Q: What surface does this antibody Fv cover on its target, a bacterial DUF4160 domain-containing protein?

The target sequence: MPVVYRIGGLRVVIWPNDHRPAHVHVKGAEGEAVFNLNCPDGPPELRDSYGFKVPDVNRIEAALVELVPTLCAEWRTIHGDY

The starting Fv: VH: QVQLVQSGAEVKKPGSSVKVSCKASGGSFSSRSYSWVRQAPGQGLEWMGGIIPILGRTNYAQKFQGRVTITADESTSTAYMELSSLRSEDTAVYYCARPNYDPSTNRYNIVWGQGTMVTVSS VL: QSVLTQPPSVSGAPGQRVTISCTGGNSNIGGGRAVHWYQQLPGAAPKLLIYGNDVRPSGVPDRFSGSQSGTSASLAITGLQADDEADYYCQSSQSGKYVKFFGGGTQLTVL

The two are predicted to dock like this:
Amino acid sequence: MPVVYRIGGLRVVIWPNDHRPAHVHVKGAEGEAVFNLNCPDGPPELRDSYGFKVPDVNRIEAALVELVPTLCAEWRTIHGDY
Amino acid sequence: QVQLVQSGAEVKKPGSSVKVSCKASGGSFSSRSYSWVRQAPGQGLEWMGGIIPILGRTNYAQKFQGRVTITADESTSTAYMELSSLRSEDTAVYYCARPNYDPSTNRYNIVWGQGTMVTVSS
Amino acid sequence: QSVLTQPPSVSGAPGQRVTISCTGGNSNIGGGRAVHWYQQLPGAAPKLLIYGNDVRPSGVPDRFSGSQSGTSASLAITGLQADDEADYYCQSSQSGKYVKFFGGGTQLTVL
Repeated sequence: MPVVYRIGGLRVVIWPNDHRPAHVHVKGAEGEAVFNLNCPDGPPELRDSYGFKVPDVNRIEAALVELVPTLCAEWRTIHGDY
Repeated sequence: QVQLVQSGAEVKKPGSSVKVSCKASGGSFSSRSYSWVRQAPGQGLEWMGGIIPILGRTNYAQKFQGRVTITADESTSTAYMELSSLRSEDTAVYYCARPNYDPSTNRYNIVWGQGTMVTVSS
Repeated sequence: QSVLTQPPSVSGAPGQRVTISCTGGNSNIGGGRAVHWYQQLPGAAPKLLIYGNDVRPSGVPDRFSGSQSGTSASLAITGLQADDEADYYCQSSQSGKYVKFFGGGTQLTVL
């Protein structure tokens, strides 16, 4: 599983066969959200969401704000350029 | 296939407001970023602002802060840009645009509306 | 005055190579923010040509390429054709913000 970080019970995933622009999949039991990272320093930008309620999407976005530099480094490790 | 269809041309007087619509079809609406870009005759492209409808988040270029309002109606899949206190310098073509992430080609692109001419004349 | 500076015009003969520069600063291109390039044919909406400094969308021929170094980016066009005659815009964003901005545009003439 290409989980690179966890936000509580949510998994932050960077797929090794994915494509630029740099982004993460945030997966939970109830849904998935995809955020562009806007590397190197964000802010993260919602690309798509399904299953999550609006408050949950807002909470995920807020948690990602501080993680963008770390996640951009992970993206670069996996994919090279962002 | 995503398409953006904008409202028709408008002629406005100085001091009034204009509200341009941008109807999306062929894809999801609410979780996408919608941008507004204008171009005065013979001039370059100018980013005005954008919205992500599901979040209600708006961002505006400083030049338009206070005069532009960008909104969305999820029930009609339509984004709106309203520009108030119009001046002759606001005469331009107004475009809406959104990203398209095509899973079949694994490529990113931008879909543009056809543009809406707004003429401000006294 | 644009945050991103482009030459107002460039020209080249059919079959030749031209480059279009886009110069910003440390709070945008120099801060690592991506540069995107748009082509605008006369009377048409803009079309995305390059994203993420150097990635082509589907359908854009490989004669178009992008690069970035320091506070500047460049669009290169090889094998110039008459229908490459258009306006070209770079776009980037403010580091750490959603704010976007275009360069002033470059008119390409194919002589």

A: It covers a strand from Glu45 to Ser49, the loops around Pro21 and Asp41, and a helix bearing Val54, Val57 and Glu61. Numbering is sequential along each chain, and binder residues are marked VH or VL. All structures and binding effects here come from computation rather than experiment.

Q: What does VH Tyr108→Val do in CDR-H3?

A: It is predicted to bind much more weakly. The tyrosine rests against target Pro21, and valine may be too short to replace it, though the variant has no reliable pose.

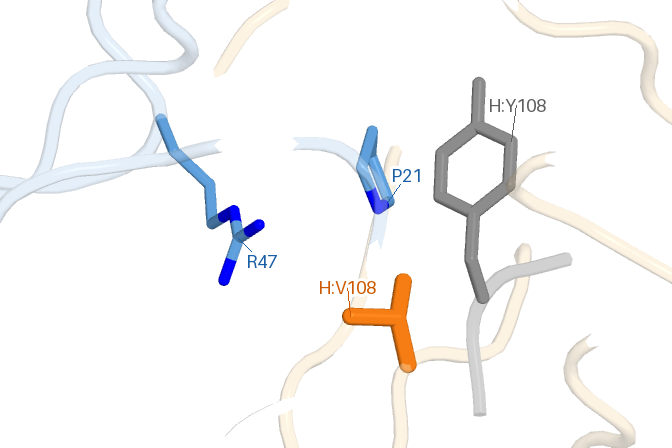
VH Tyr108→Val near target Pro21 and Arg47, with the old side chain gray, the new one orange and target residues blue. In every panel, a dashed line is a polar contact in that particular model; a bond that most other predictions lack is treated as absent in the text.

Q: How about VL Arg33→Tyr in CDR-L1, with Lys97→Asn and Tyr98→Ala in CDR-L3?

A: That ranks far worse. In the parent sequence, VL Arg33 forms a salt bridge with target Asp41 and hydrogen bonds to the backbone of Asn38 and Gly42. VL Tyr98 lies along target Pro43 to Glu45, while VL Lys97 only grazes the loop. The new contacts are uncertain, and no single mutation can be blamed.

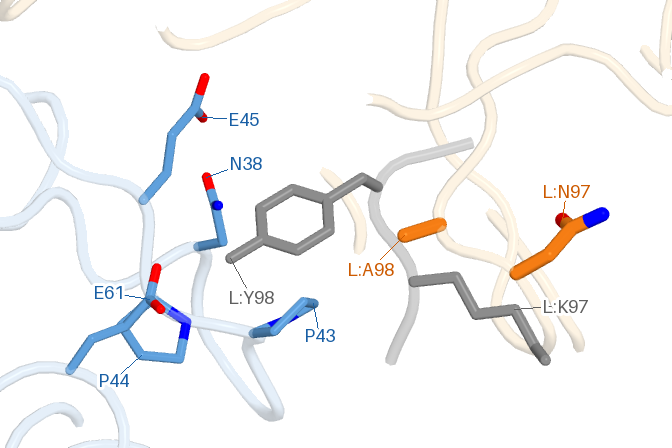
VL Tyr98→Ala and Lys97→Asn, overlaid on the earlier pose near target Pro43, Pro44 and Glu45.

Q: And VL Ser95→Tyr in CDR-L3?

A: Predicted affinity is lower. Tyrosine presses against target Asp41, which serine hardly reaches, but VH Ile54 loses its contact with target Val54. An aromatic ring may be a poor partner for this carboxylate.

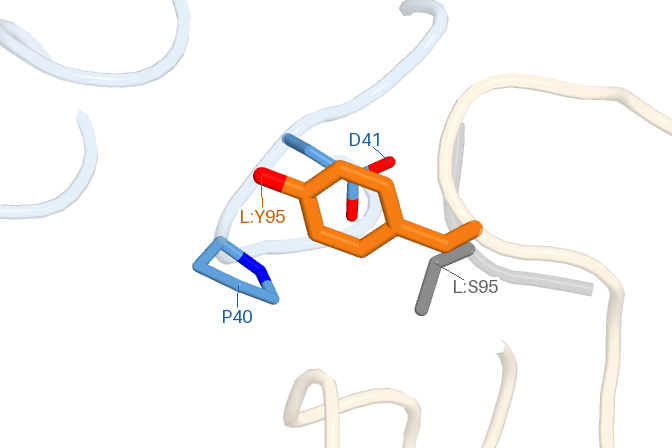
VL Ser95→Tyr beside target Pro40 and Asp41.

Q: What about its neighbor, VL Gly96→Asp?

A: It is a large predicted loss. The glycine backbone hydrogen bonds to target Asp41, so the added negative charge could be repelled. The variant cannot be placed with confidence.

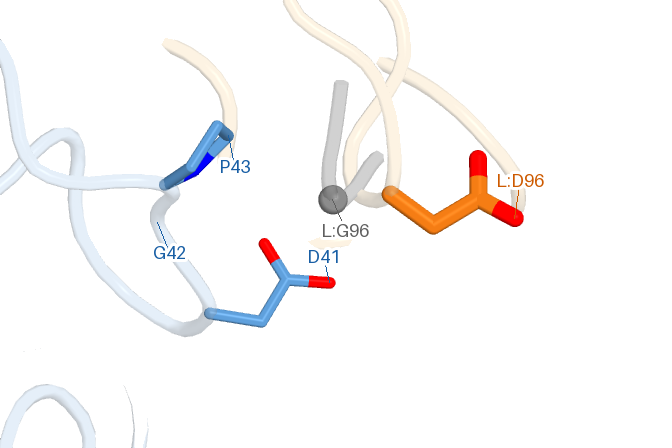
VL Gly96→Asp, overlaid on the earlier pose near target Asp41, Gly42 and Pro43.

Q: How does the framework mutation VL Tyr51→Leu fare?

A: It comes out far behind in the prediction. Leucine still touches target Pro21, and VH Asn106 gains a hydrogen bond to target Asp18. However, VH Ser33, Ile52 and Tyr101 lose contacts with target Glu45, Leu46 and Asn36, respectively. The tyrosine may help position the whole Fv.

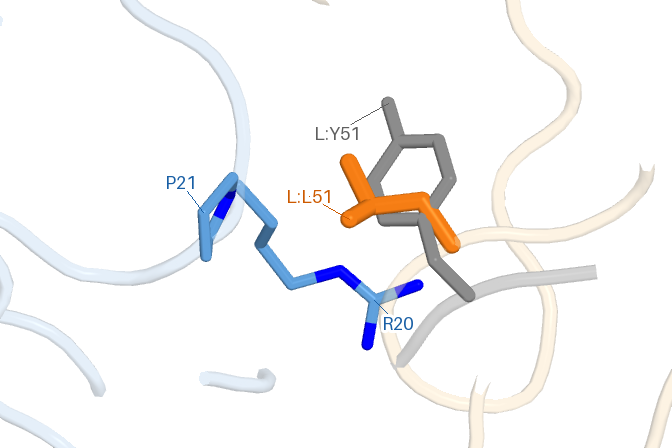
VL Tyr51→Leu beside target Arg20 and Pro21.

Q: What if VH Arg32→Tyr is combined with VL Gly32→Ala and Gly52→Phe?

A: The design ranks far worse, with no dependable pose. VH Arg32, in CDR-H1, normally pairs with target Asp48 and bonds to the Arg47 backbone. VL Gly32 skims target Cys39, Pro40 and Tyr82, and the VL Gly52 backbone bonds to target Arg20. Lost charge or crowding could each contribute.

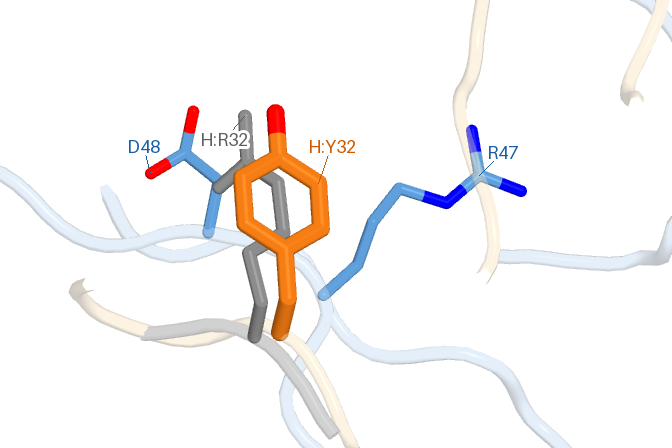
VH Arg32→Tyr, overlaid on the earlier pose near target Arg47 and Asp48.

Q: What happens with VH Arg57→Leu in CDR-H2?

A: Predicted affinity is much lower. Arginine forms a salt bridge with Glu61 on the target helix, which leucine cannot do. That likely explains the loss, although the new arrangement is uncertain.

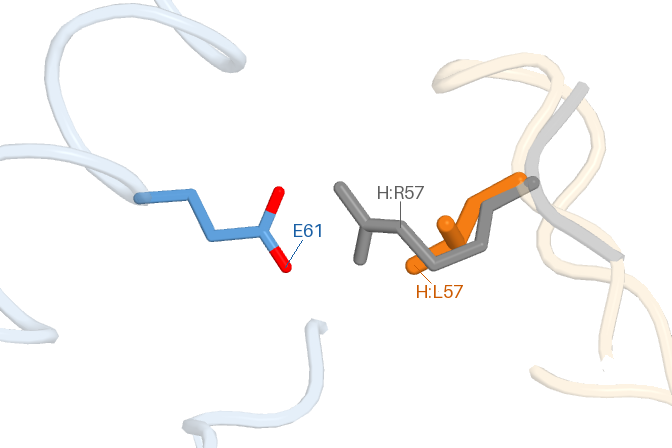
VH Arg57→Leu beside target Glu61.

Q: And VH Arg32→Glu by itself?

A: It is predicted to bind far more weakly. No trustworthy pose emerges, but reversing the charge would plausibly turn attraction to target Asp48 into repulsion.

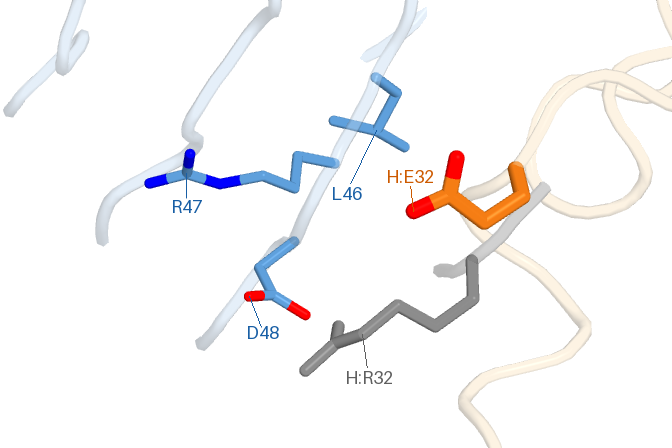
VH Arg32→Glu near target Leu46, Arg47 and Asp48.

Q: What comes of VL Gly52→Tyr and Asp54→Tyr in CDR-L2, plus VL Gly96→Ile?

A: A large predicted loss, with the geometry unresolved. The round removes the salt bridge from VL Asp54 to target Arg20, and adds bulk where glycine backbones bond to target Arg20 and Asp41. These effects cannot be separated.

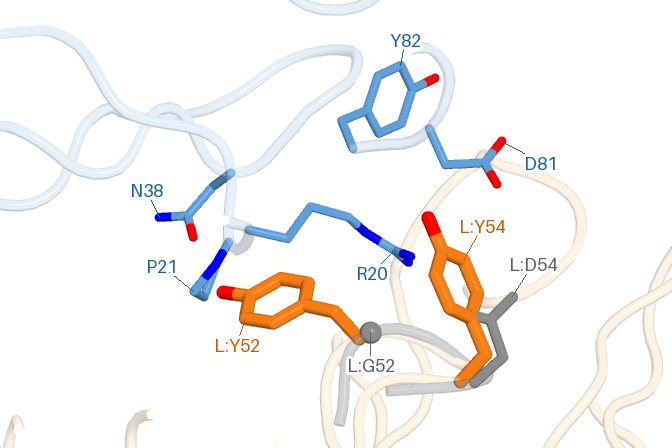
VL Gly52→Tyr and Asp54→Tyr, overlaid on the earlier pose near target Arg20, Pro21 and Asp81.

Q: How about VH Ser31→Arg in CDR-H1?

A: It ranks better and becomes the parent sequence. Arginine trades serine's hydrogen bond to target Asp48 for bonds to the backbone and side chain of Ser49. Its reach along the strand may outweigh the lost contact between VH Ile52 and target Leu46.

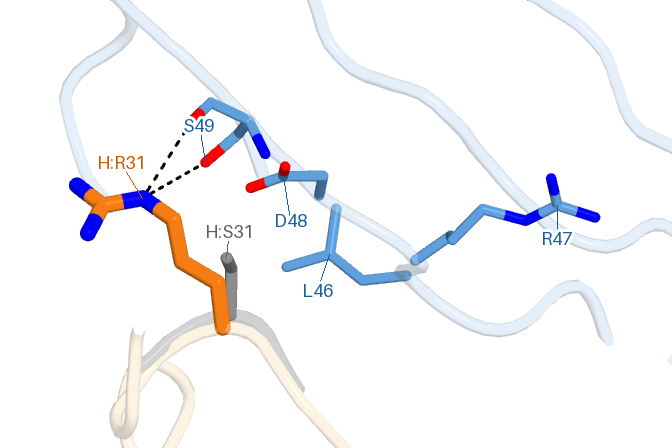
VH Ser31→Arg beside target Leu46 through Ser49.

Q: What about VH Tyr108→Trp with VL Tyr51→Gln and Gly52→Trp?

A: That falls far behind in the prediction. Both tyrosines sit against target Pro21, next to the glycine's bond to Arg20. Reshaping them together may spoil the fit around this loop, but the variant's placement is unreliable.

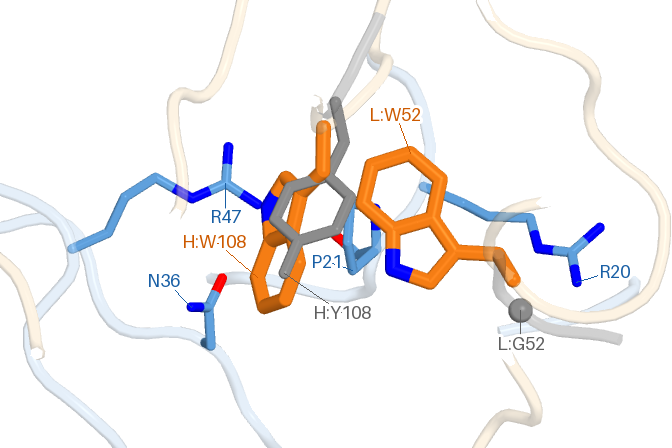
VL Gly52→Trp and VH Tyr108→Trp, overlaid on the earlier pose near target Arg20, Pro21 and Arg47.

Q: And VH Arg32→Lys with VL Gly52→Gln and Val55→Asn?

A: Predicted affinity is much lower. Lysine keeps the salt bridge to target Asp48 but loses the Arg47 backbone bond. Glutamine retains the backbone bond to target Arg20 and adds contact with Pro21, while asparagine replaces valine's packing against Arg20 with a hydrogen bond. Charge alone may not suffice at VH 32, though this round does not isolate that.

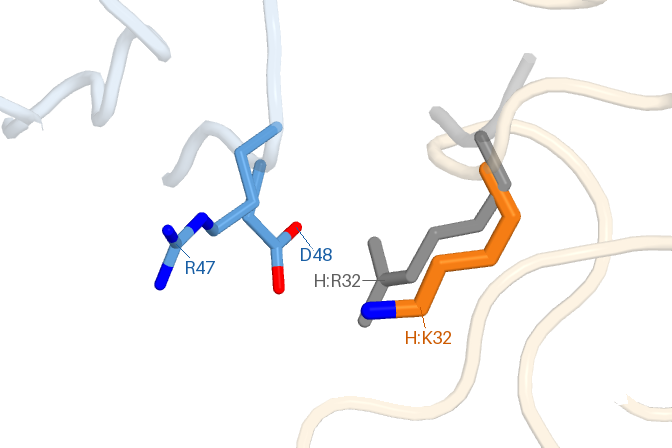
VH Arg32→Lys beside target Arg47 and Asp48.

Q: What does VL Tyr98→Arg do?

A: It is predicted to bind more tightly and is carried forward. Arginine gives up some of tyrosine's packing, but still touches target Pro43 and bonds to the Pro44 backbone. It also reaches target Glu61, and that new salt bridge probably explains the gain.

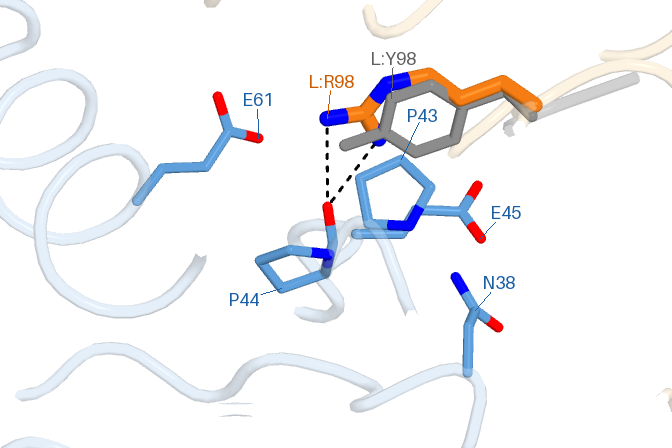
VL Tyr98→Arg near target Pro43, Pro44 and Glu61.

Q: How do VH Arg31→Ser, VH Ile54→Leu and VL Ser95→Asn fare together?

A: They come out ahead in the prediction, and all enter the parent sequence. Serine regains its hydrogen bond to target Asp48 and touches Leu46, while leucine keeps the contact with Val54. Asparagine hydrogen bonds to target Asp41, which the shorter serine only brushed. That is a plausible benefit, but the credit belongs to the set.

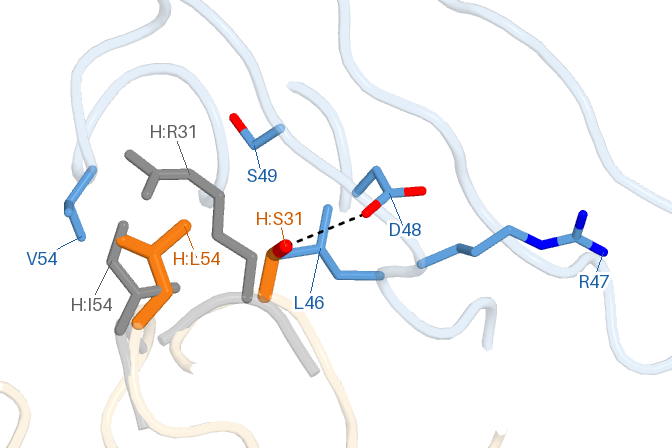
VH Arg31→Ser and Ile54→Leu near target Leu46, Asp48 and Val54.

Q: What about VH Ser31→Arg and Asn106→Asp with VL Asn95→Ser?

A: That ranks far worse. Arginine forms a salt bridge with target Asp48, but VL 95 loses its bond to target Asp41. In CDR-H3, aspartate keeps asparagine's contacts with target His19, so the contacts do not show whether its charge carries a cost.

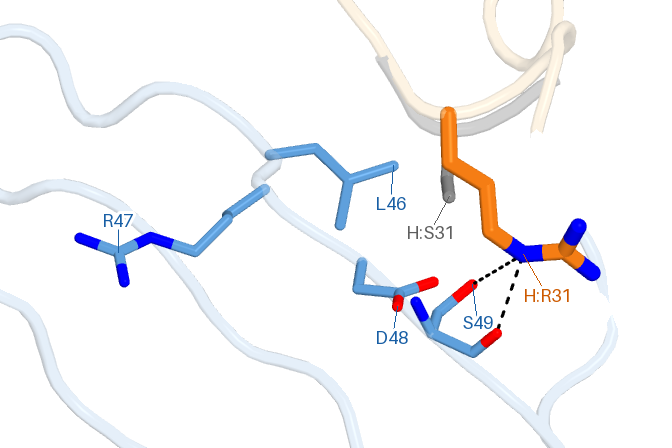
VH Ser31→Arg near target Asp48 and Ser49.

Q: And VL Asp54→Glu?

A: It is a large predicted loss, leaving no convincing pose. Aspartate pairs with target Arg20 while sitting near the negative Asp81. A longer side chain might upset that balance, but the contacts do not settle it.

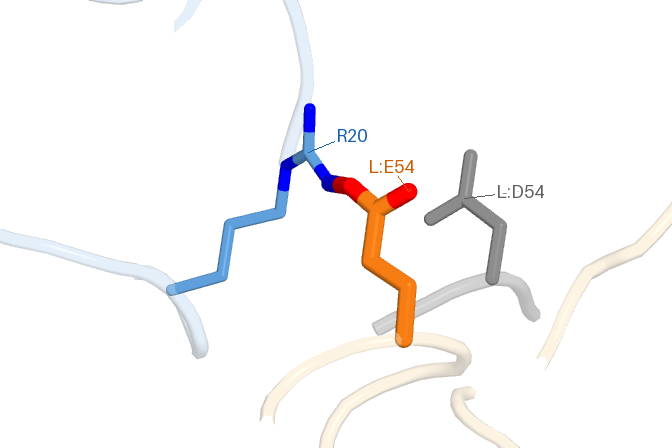
VL Asp54→Glu beside target Arg20.

Q: Which design ranks best overall?

A: The one with VH Ile54→Leu, VL Ser95→Asn and VL Tyr98→Arg, with VH 31 back to serine. It ranks far better than the start, and its predicted interface is confident.

Its sequence: VH: QVQLVQSGAEVKKPGSSVKVSCKASGGSFSSRSYSWVRQAPGQGLEWMGGIIPLLGRTNYAQKFQGRVTITADESTSTAYMELSSLRSEDTAVYYCARPNYDPSTNRYNIVWGQGTMVTVSS VL: QSVLTQPPSVSGAPGQRVTISCTGGNSNIGGGRAVHWYQQLPGAAPKLLIYGNDVRPSGVPDRFSGSQSGTSASLAITGLQADDEADYYCQSSQNGKRVKFFGGGTQLTVL

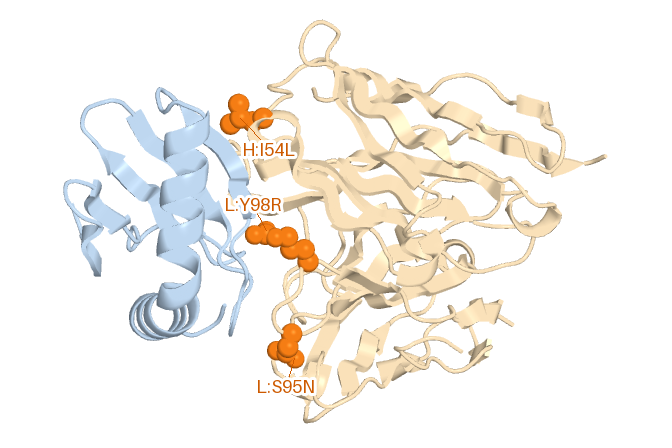
The final complex, with the target pale blue, the binder pale orange and side chains that differ from the start as orange spheres.

Q: So what does this target want from a binder?

A: The predictions favor arginines facing its acidic residues: VH 32 at Asp48, VL 33 at Asp41, and VH 57 and VL 98 at Glu61. They favor tyrosines at VH 108 and VL 51 against target Pro21, and aspartate at VL 54 beside target Arg20. The best design also has aliphatic side chains at VH 52, 54 and 55 over target Leu46, Val54 and Val57, and a compact hydrogen bond donor at VL 95. VH 31 can take serine or arginine, depending on context.

The predictions disfavor acids at VH 32 or VL 96, tyrosine at VL 95, smaller aliphatic replacements for the tyrosines around target Pro21, and even glutamate at VL 54. Glycine is the safer choice at VL 96 and VL 52, although VL 52 changes only alongside other mutations.